# Editing a nanobody against a glyoxalase-like domain protein

The target is a glyoxalase-like domain protein from an unclassified Pseudovibrio.

Target sequence: MDADAKDLNMTVLLMQHFALPIPPDGVEDARRFYGTLLGFKEIERPQEASGHAGCWFSSGSVNLHLLGSEPFAPVTVGHPGLVVDDLAALAKKLRAASVTVTDDTILFGHYRKKVHDPFGNMIELLEPVDGGHSL

Starting nanobody, numbered sequentially along the chain: EVQLVESGGGLVQTGGSLRLSCTASGSSISGRQLGWYRQVPGTQYELVAGIFISGRTNYEDSVKGRFTISRDNAKNTLYLQMNSLKPEDTGMYYCAGFNFLLGEVSWGQGTQVTVSS

This is the structural model for those sequences.
Amino acid sequence: MDADAKDLNMTVLLMQHFALPIPPDGVEDARRFYGTLLGFKEIERPQEASGHAGCWFSSGSVNLHLLGSEPFAPVTVGHPGLVVDDLAALAKKLRAASVTVTDDTILFGHYRKKVHDPFGNMIELLEPVDGGHSL
Amino acid sequence: EVQLVESGGGLVQTGGSLRLSCTASGSSISGRQLGWYRQVPGTQYELVAGIFISGRTNYEDSVKGRFTISRDNAKNTLYLQMNSLKPEDTGMYYCAGFNFLLGEVSWGQGTQVTVSS
Repeated sequence: MDADAKDLNMTVLLMQHFALPIPPDGVEDARRFYGTLLGFKEIERPQEASGHAGCWFSSGSVNLHLLGSEPFAPVTVGHPGLVVDDLAALAKKLRAASVTVTDDTILFGHYRKKVHDPFGNMIELLEPVDGGHSL
Repeated sequence: EVQLVESGGGLVQTGGSLRLSCTASGSSISGRQLGWYRQVPGTQYELVAGIFISGRTNYEDSVKGRFTISRDNAKNTLYLQMNSLKPEDTGMYYCAGFNFLLGEVSWGQGTQVTVSS
């Protein structure tokens, strides 16, 4: 931002993170699913956030916060759509680790598969069709 | 690493029950994410039921309420109780275990389940 660019044009710049609820005793399942299976790197939570059960993950610019929630209910309608580098290989690994993987129609130039984390949160996994469209 | 052997398959009438067992040797099942999978020849494998390391379970929609996955760590054995069987449940059933330390999956050889109408 240049020195005098504080004008009236305000816009969203990026998604800093997204959050999903987990049961308070779910942190180890979350580490296995998001860390080992999906390939996120777990990152340290700031001290201000560490008073509750949870864990935080990062992959490139994607930041995921898993928040211990009581009472717990999974998010089944709202979901993140995550672009991955090899959807077929990831789906094979997920199926081998007892994760249900459901195919969905091609949309926005992407192959799509839907999964649920161990707690029932829906996650959409995407891969661009050859030269797929950016939205 | 781990050797998995399924048993308990067979021929059963519609509405009947079977209990599949998957006995492990060479290492423990307790550190693995385990599942039962089925295949009709010429089709892809589908997950029937899974049990996570935590004990949380996951079921394919078509078997919910009819099938129950469980494990006995002391006997190193995974089970699938199959009730209210239907002809569409016919297939080869496999157990598998994913090892998070090694990033590897081990598969059994399979046991045939045939449900007659």

Every structure and binding outcome here is a computational prediction, and none comes from an assay.

1. Q: In the nanobody's CDR3 loop, F98 rests against target L37, K93, A96 and A97, and F100 against target R32, T36 and L37. Do F to E at position 98 and F to L at position 100 improve predicted binding? A: No, they make it far worse, so the starting design remains the current lead. No reliable bound arrangement emerges. A charge on this largely nonpolar patch and the loss of two rings could both contribute.

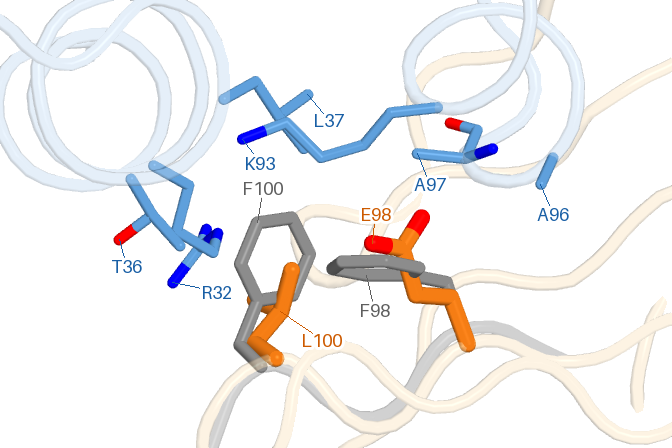
F to E at 98 and F to L at 100, overlaid on the earlier pose near target T36, L37 and A97, with old side chains gray, new ones orange and target residues blue. These views use one predicted model apiece and draw its polar contacts as dashes; the description keeps to bonds found in a majority of the models.

2. Q: In CDR2, F52 touches target S98 and P118, and S54 hydrogen-bonds to target D29. With F to S at position 52 and S to G at position 54, is the variant or the current lead predicted to bind more tightly? A: The lead, by far. The variant cannot be placed with confidence, perhaps because it gives up both a ring and a hydrogen bond.

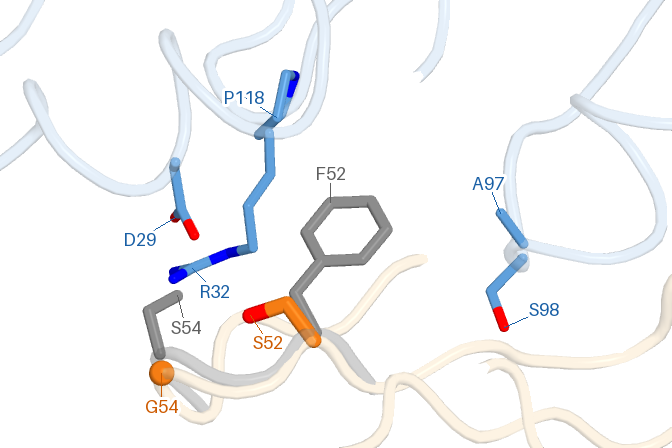
F to S at 52 and S to G at 54, overlaid near target D29, S98 and P118.

3. Q: Q33 in CDR1 hydrogen-bonds to the backbone of target A97. Does Q to N at position 33 make a better predicted binder? A: No, a much poorer one, with no dependable pose. The shorter amide may struggle to reach its partner in this version of the nanobody.

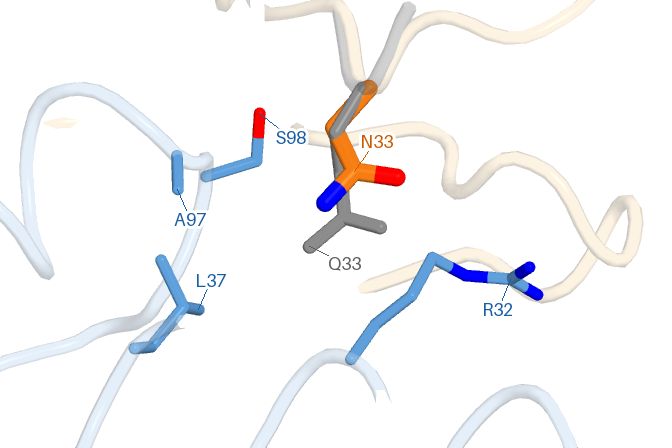
Q to N at 33, overlaid near target A97 and S98.

4. Q: Nanobody Q33 bonds to target A97, G50 grazes target S98, and V105 leans on target A96. Do Q to Y at position 33, G to T at position 50 and V to Y at position 105 reduce predicted affinity? A: Yes, it falls sharply. No convincing complex forms. All three residues grow, so crowding is plausible, though none can be singled out.

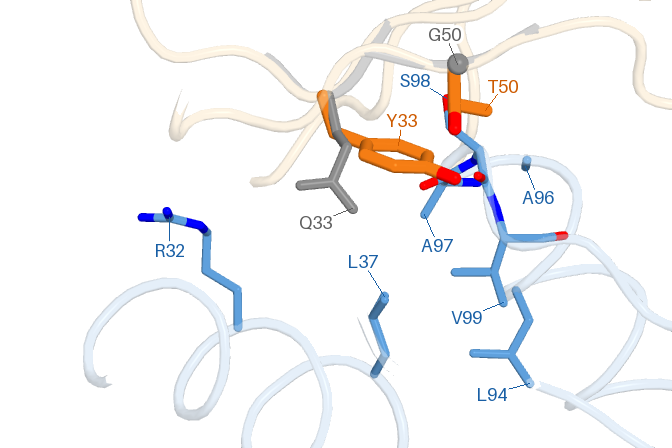
Q to Y at 33 and G to T at 50, overlaid near target A97 and S98.

5. Q: L101 in CDR3 has no lasting contact with the target. Does L to K at position 101 help the modelled nanobody stick? A: Yes, predicted binding improves, and this becomes the current lead. K101 finds no steady partner either, so the contacts do not explain the gain.

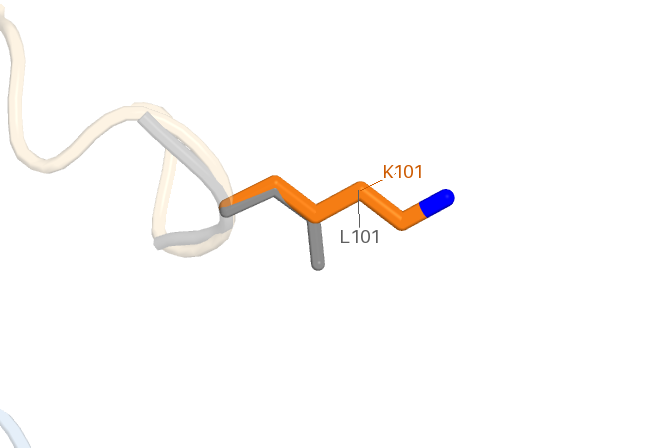
L to K at 101, with no target residue close enough to draw.

6. Q: Nearby, nanobody G103 also lacks a steady partner. Which is predicted to bind more tightly, the variant with G to Q at position 103 or the current lead? A: The variant, which takes over as lead. Q103 lies against target T36 and hydrogen-bonds to target K93. Its side chain probably spans a gap that glycine cannot.

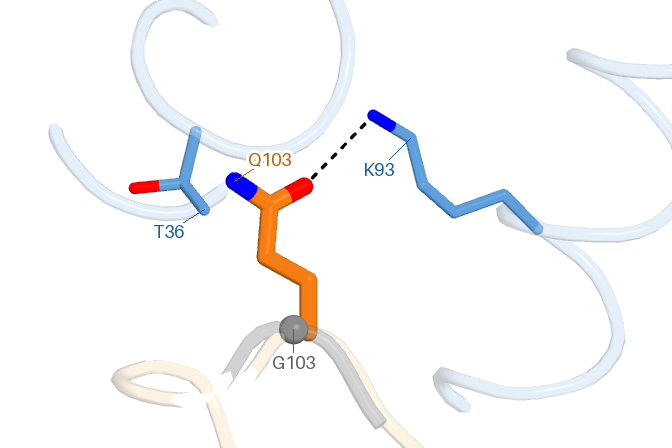
G to Q at 103, beside target T36 and K93.

7. Q: In CDR2, S54 bonds to target D29, while T57 has no steady contact. Between them, R56 forms salt bridges with target D25 and D29 and touches target P118 and F119. Do S to N at position 54, R to I at position 56 and T to G at position 57 make a better predicted binder? A: Yes, and all three carry forward. N54 rests on target D29 and bonds to the backbone of target P118, which I56 only brushes. G57 stays uninvolved, and contacts shift around nanobody Y37, L47, F52 and N58. The new bond and altered seating may together outweigh the lost salt bridges.

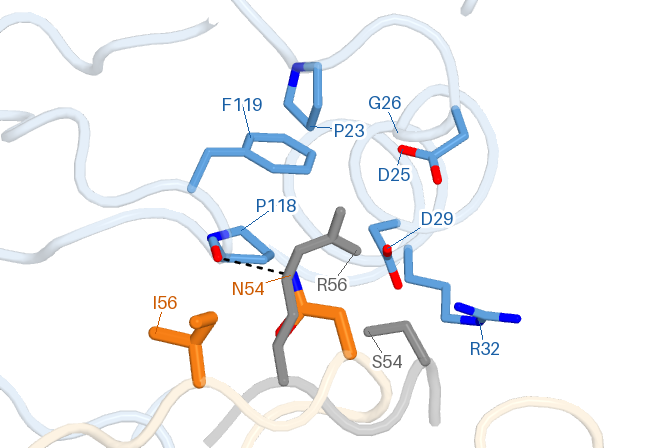
S to N at 54 and R to I at 56, near target D25, D29, P118 and F119.

8. Q: The backbone of nanobody G35 bonds to target S98, and F100 covers target R32, T36 and L37. Do G to H at position 35 and F to Q at position 100 reduce predicted affinity? A: Yes, greatly, and the pose becomes uncertain. Histidine may obstruct the close backbone approach, glutamine may replace the ring poorly, or both.

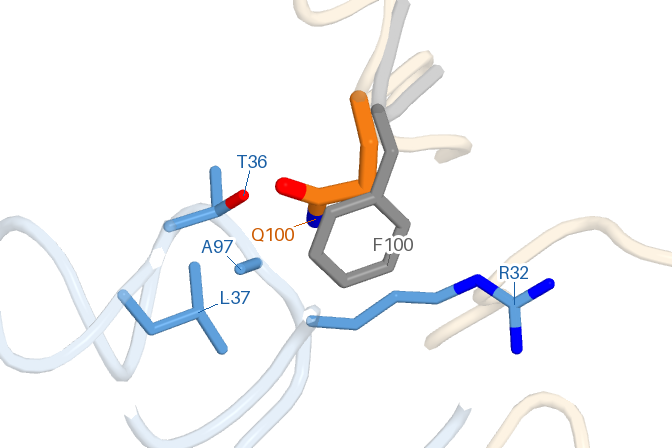
F to Q at 100, overlaid near target R32, T36 and L37.

9. Q: Y59 in CDR2 hydrogen-bonds through its backbone to target T100. Does Y to N at position 59 improve predicted binding? A: No, it makes it far worse. N59 keeps no regular target contact. Asparagine has the same backbone groups, so the tyrosine side chain may be what holds this stretch in position.

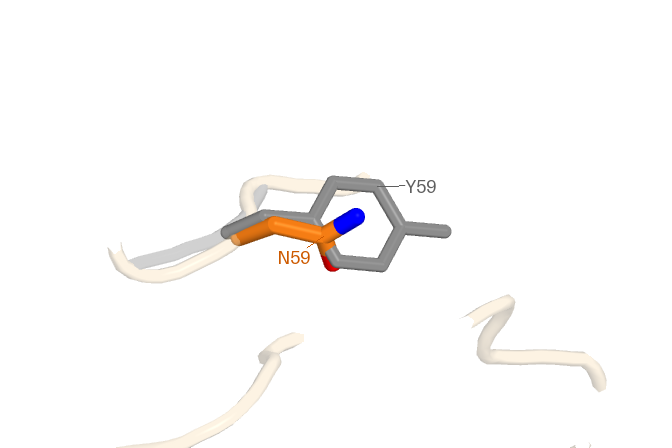
Y to N at 59, with the old nanobody laid onto the new pose and no target residue close enough to draw.

10. Q: Nanobody Q33 bonds to the backbone of target A97, and I53 presses on target R32. With Q to N at position 33 and I to V at position 53, is the variant or the current lead predicted to bind more tightly? A: The variant, and both edits are kept. Both contacts persist, leaving the gain unexplained. The same edit at 33 fares badly in step 3, so its effect seems to depend on V53, the intervening edits, or both.

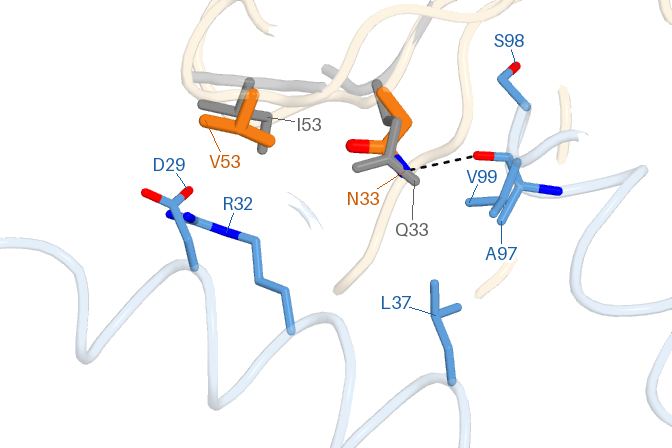
Q to N at 33 and I to V at 53, near target R32 and A97.

11. Q: Nanobody F52 now nestles among target F33, V99, D117 and P118. Does F to S at position 52 make a better predicted binder? A: No, a far poorer one, without a credible pose. This edit isolates position 52, and suggests that a small polar group cannot fill the space the ring occupies.

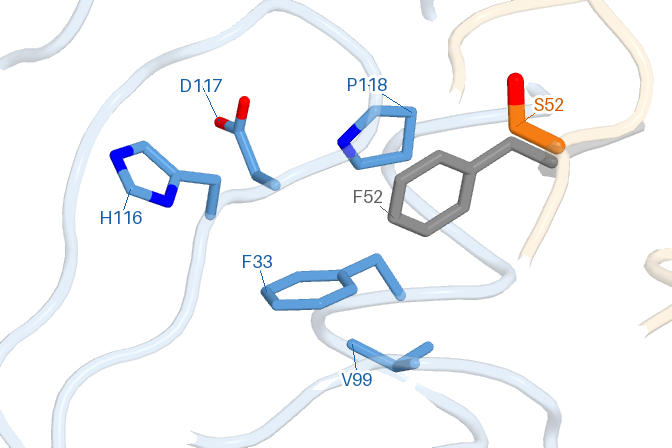
F to S at 52, overlaid near target F33, V99, D117 and P118.

12. Q: Nanobody N54 engages target D29 and P118, and Q103 touches target T36. Do N to G at position 54 and Q to D at position 103 reduce predicted affinity? A: Yes, it decreases. G54 only skims target D29 and D103 has no steady contact, although nanobody I56 settles against target P118. Both replacements probably lack the necessary reach.

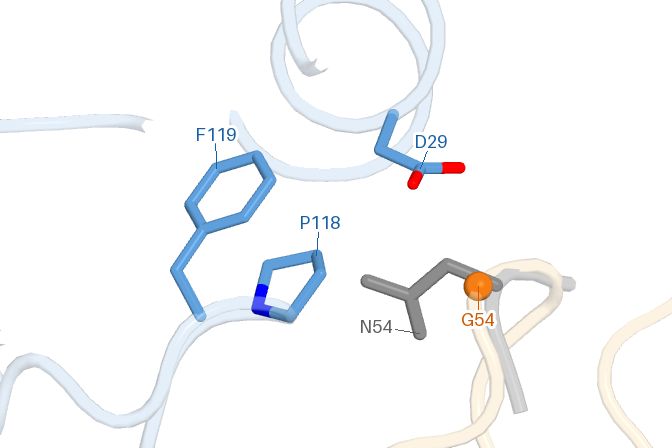
N to G at 54, near target D29, P118 and F119.

13. Q: Nanobody F52 sits in the patch around target P118, V53 meets target R32, and F100 covers target R32, T36 and L37. Do F to A at position 52, V to D at position 53 and F to V at position 100 improve predicted binding? A: No, it becomes much worse, with no trustworthy pose. Any attraction between aspartate and target R32 apparently cannot make up for the lost nonpolar surface.

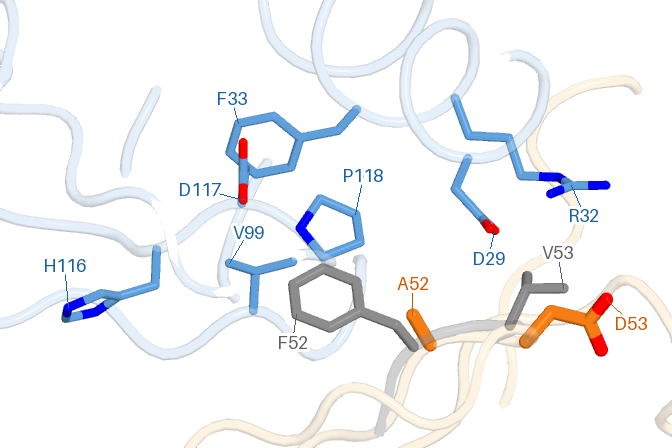
F to A at 52 and V to D at 53, overlaid near target R32, F33 and P118.

14. Q: Nanobody N33 bonds to the backbone of target A97. Which is predicted to bind more tightly, the variant with N to W at position 33 or the current lead? A: The lead, by a wide margin. The variant has no well-defined placement. Tryptophan removes the amide and is probably too bulky here.

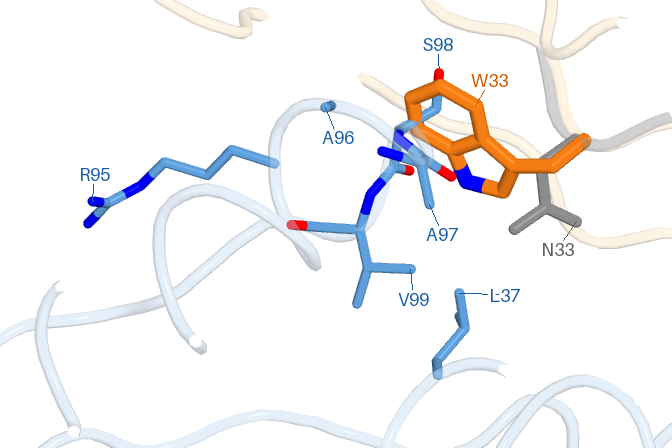
N to W at 33, overlaid near target L37, A97 and S98.

15. Q: V53 in CDR2 rests on target R32. Does V to F at position 53 make a better predicted binder? A: No, a much poorer one. F53 touches both target D29 and R32, but nanobody N54 loses its packing against D29. The ring may gain its contact by displacing a useful neighbor.

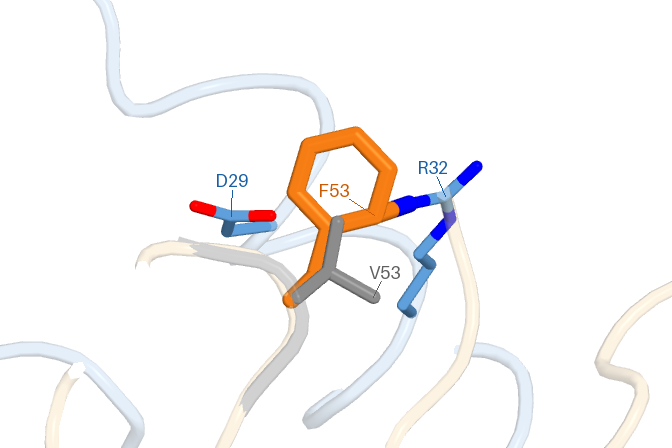
V to F at 53, beside target D29 and R32.

16. Q: Nanobody G31 and G50 lightly brush target R32 and S98, respectively, and V53 leans on target R32. Do G to Q at position 31, G to I at position 50 and V to L at position 53 reduce predicted affinity? A: Yes, steeply, and no reliable complex emerges. Each edit adds bulk where there may be little room.

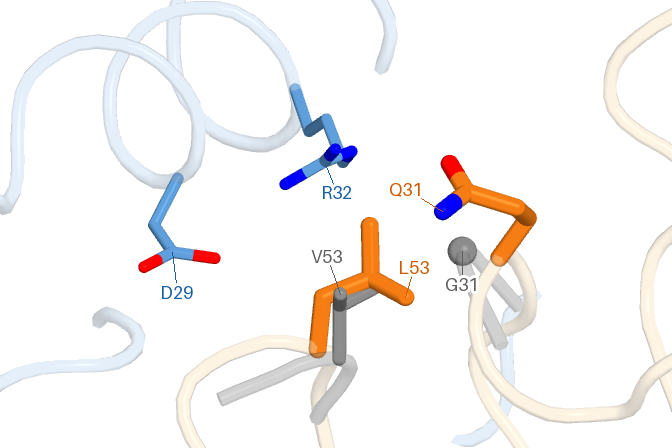
G to Q at 31 and V to L at 53, overlaid near target D29 and R32.

17. Q: Nanobody N33 and G35 hydrogen-bond to target A97 and S98, respectively, and Q103 touches target T36. Do N to E at position 33, G to Y at position 35 and Q to L at position 103 help the modelled nanobody stick? A: No, predicted binding is far worse, and the pose is unresolved. A charge and a large ring could disrupt CDR1's hydrogen bonds, though the leucine may also contribute.

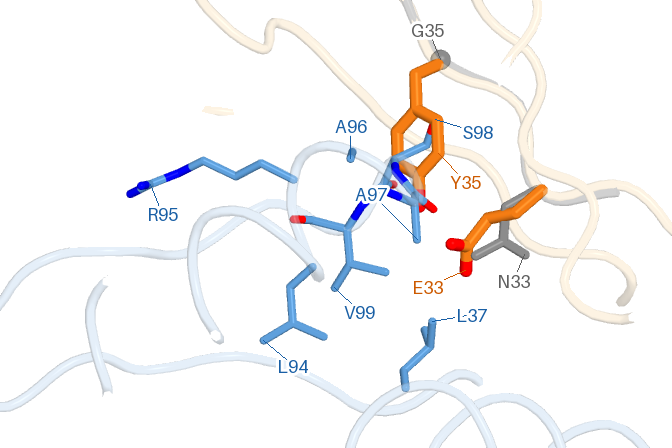
N to E at 33 and G to Y at 35, overlaid near target A97 and S98.

18. Q: N99 and L102 in CDR3 have no consistent target contacts. With N to D at position 99 and L to T at position 102, is the variant or the current lead predicted to bind more tightly? A: Neither. They look about equivalent, so the lead stays. Nanobody Y37 gains a bond to the backbone of target S98, but neither new residue engages the target steadily, which may be why so little changes.

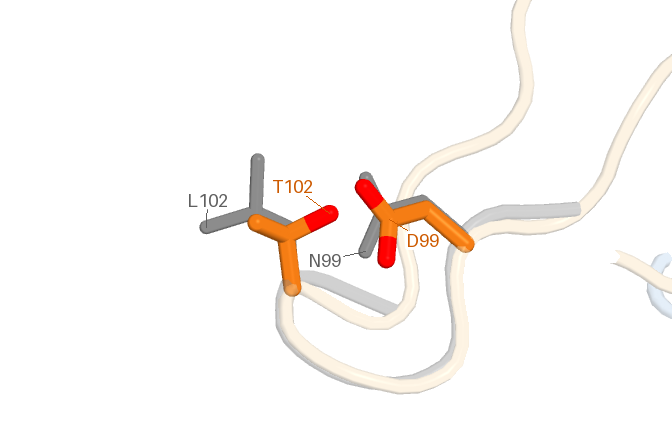
N to D at 99 and L to T at 102, with no target residue close enough to draw.

The best design overall combines the edits from steps 5, 6, 7 and 10. It has a confidently modelled interface and is predicted to bind far better than the starting nanobody.

Final sequence: EVQLVESGGGLVQTGGSLRLSCTASGSSISGRNLGWYRQVPGTQYELVAGIFVNGIGNYEDSVKGRFTISRDNAKNTLYLQMNSLKPEDTGMYYCAGFNFKLQEVSWGQGTQVTVSS

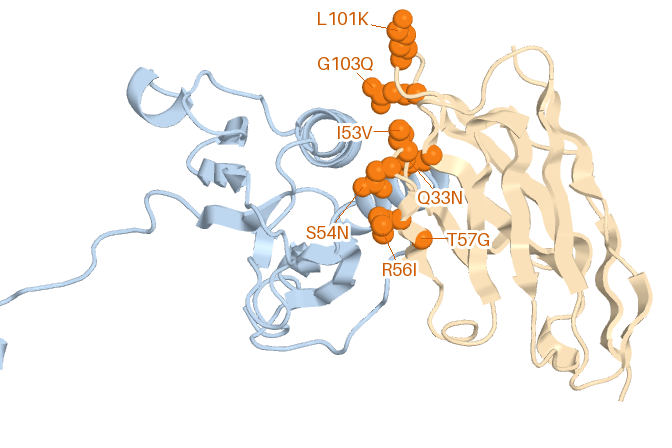
The whole final complex, with the target pale blue, the nanobody pale orange and side chains that differ from the start as orange spheres.

Against this target, the predictions favor aromatic rings on two patches. Nanobody F52 sits among target F33, V99, D117 and P118, while nanobody F98 and F100 cover the helical surface around target L37. The evidence is clearest for F52, the only one of the three edited alone.

Along target residues 95 to 100, the favored design makes hydrogen bonds through nanobody N33, Y37, N58 and the backbones of L34 and G35, with L47 and V105 adding nonpolar contact. The predictions also favor a compact nonpolar side chain at nanobody position 53, amides at 54 and 103, tyrosine at 59 and lysine over leucine at 101. An amide suits position 33, with its preferred length depending on the surrounding sequence. The salt bridges from position 56 appear dispensable when 54 and 57 change too.

The predictions argue against removing the phenylalanine rings or putting large rings at nanobody positions 33 and 53. Enlarging nanobody G35 or G50 also looks risky, although those edits only ever appear alongside others.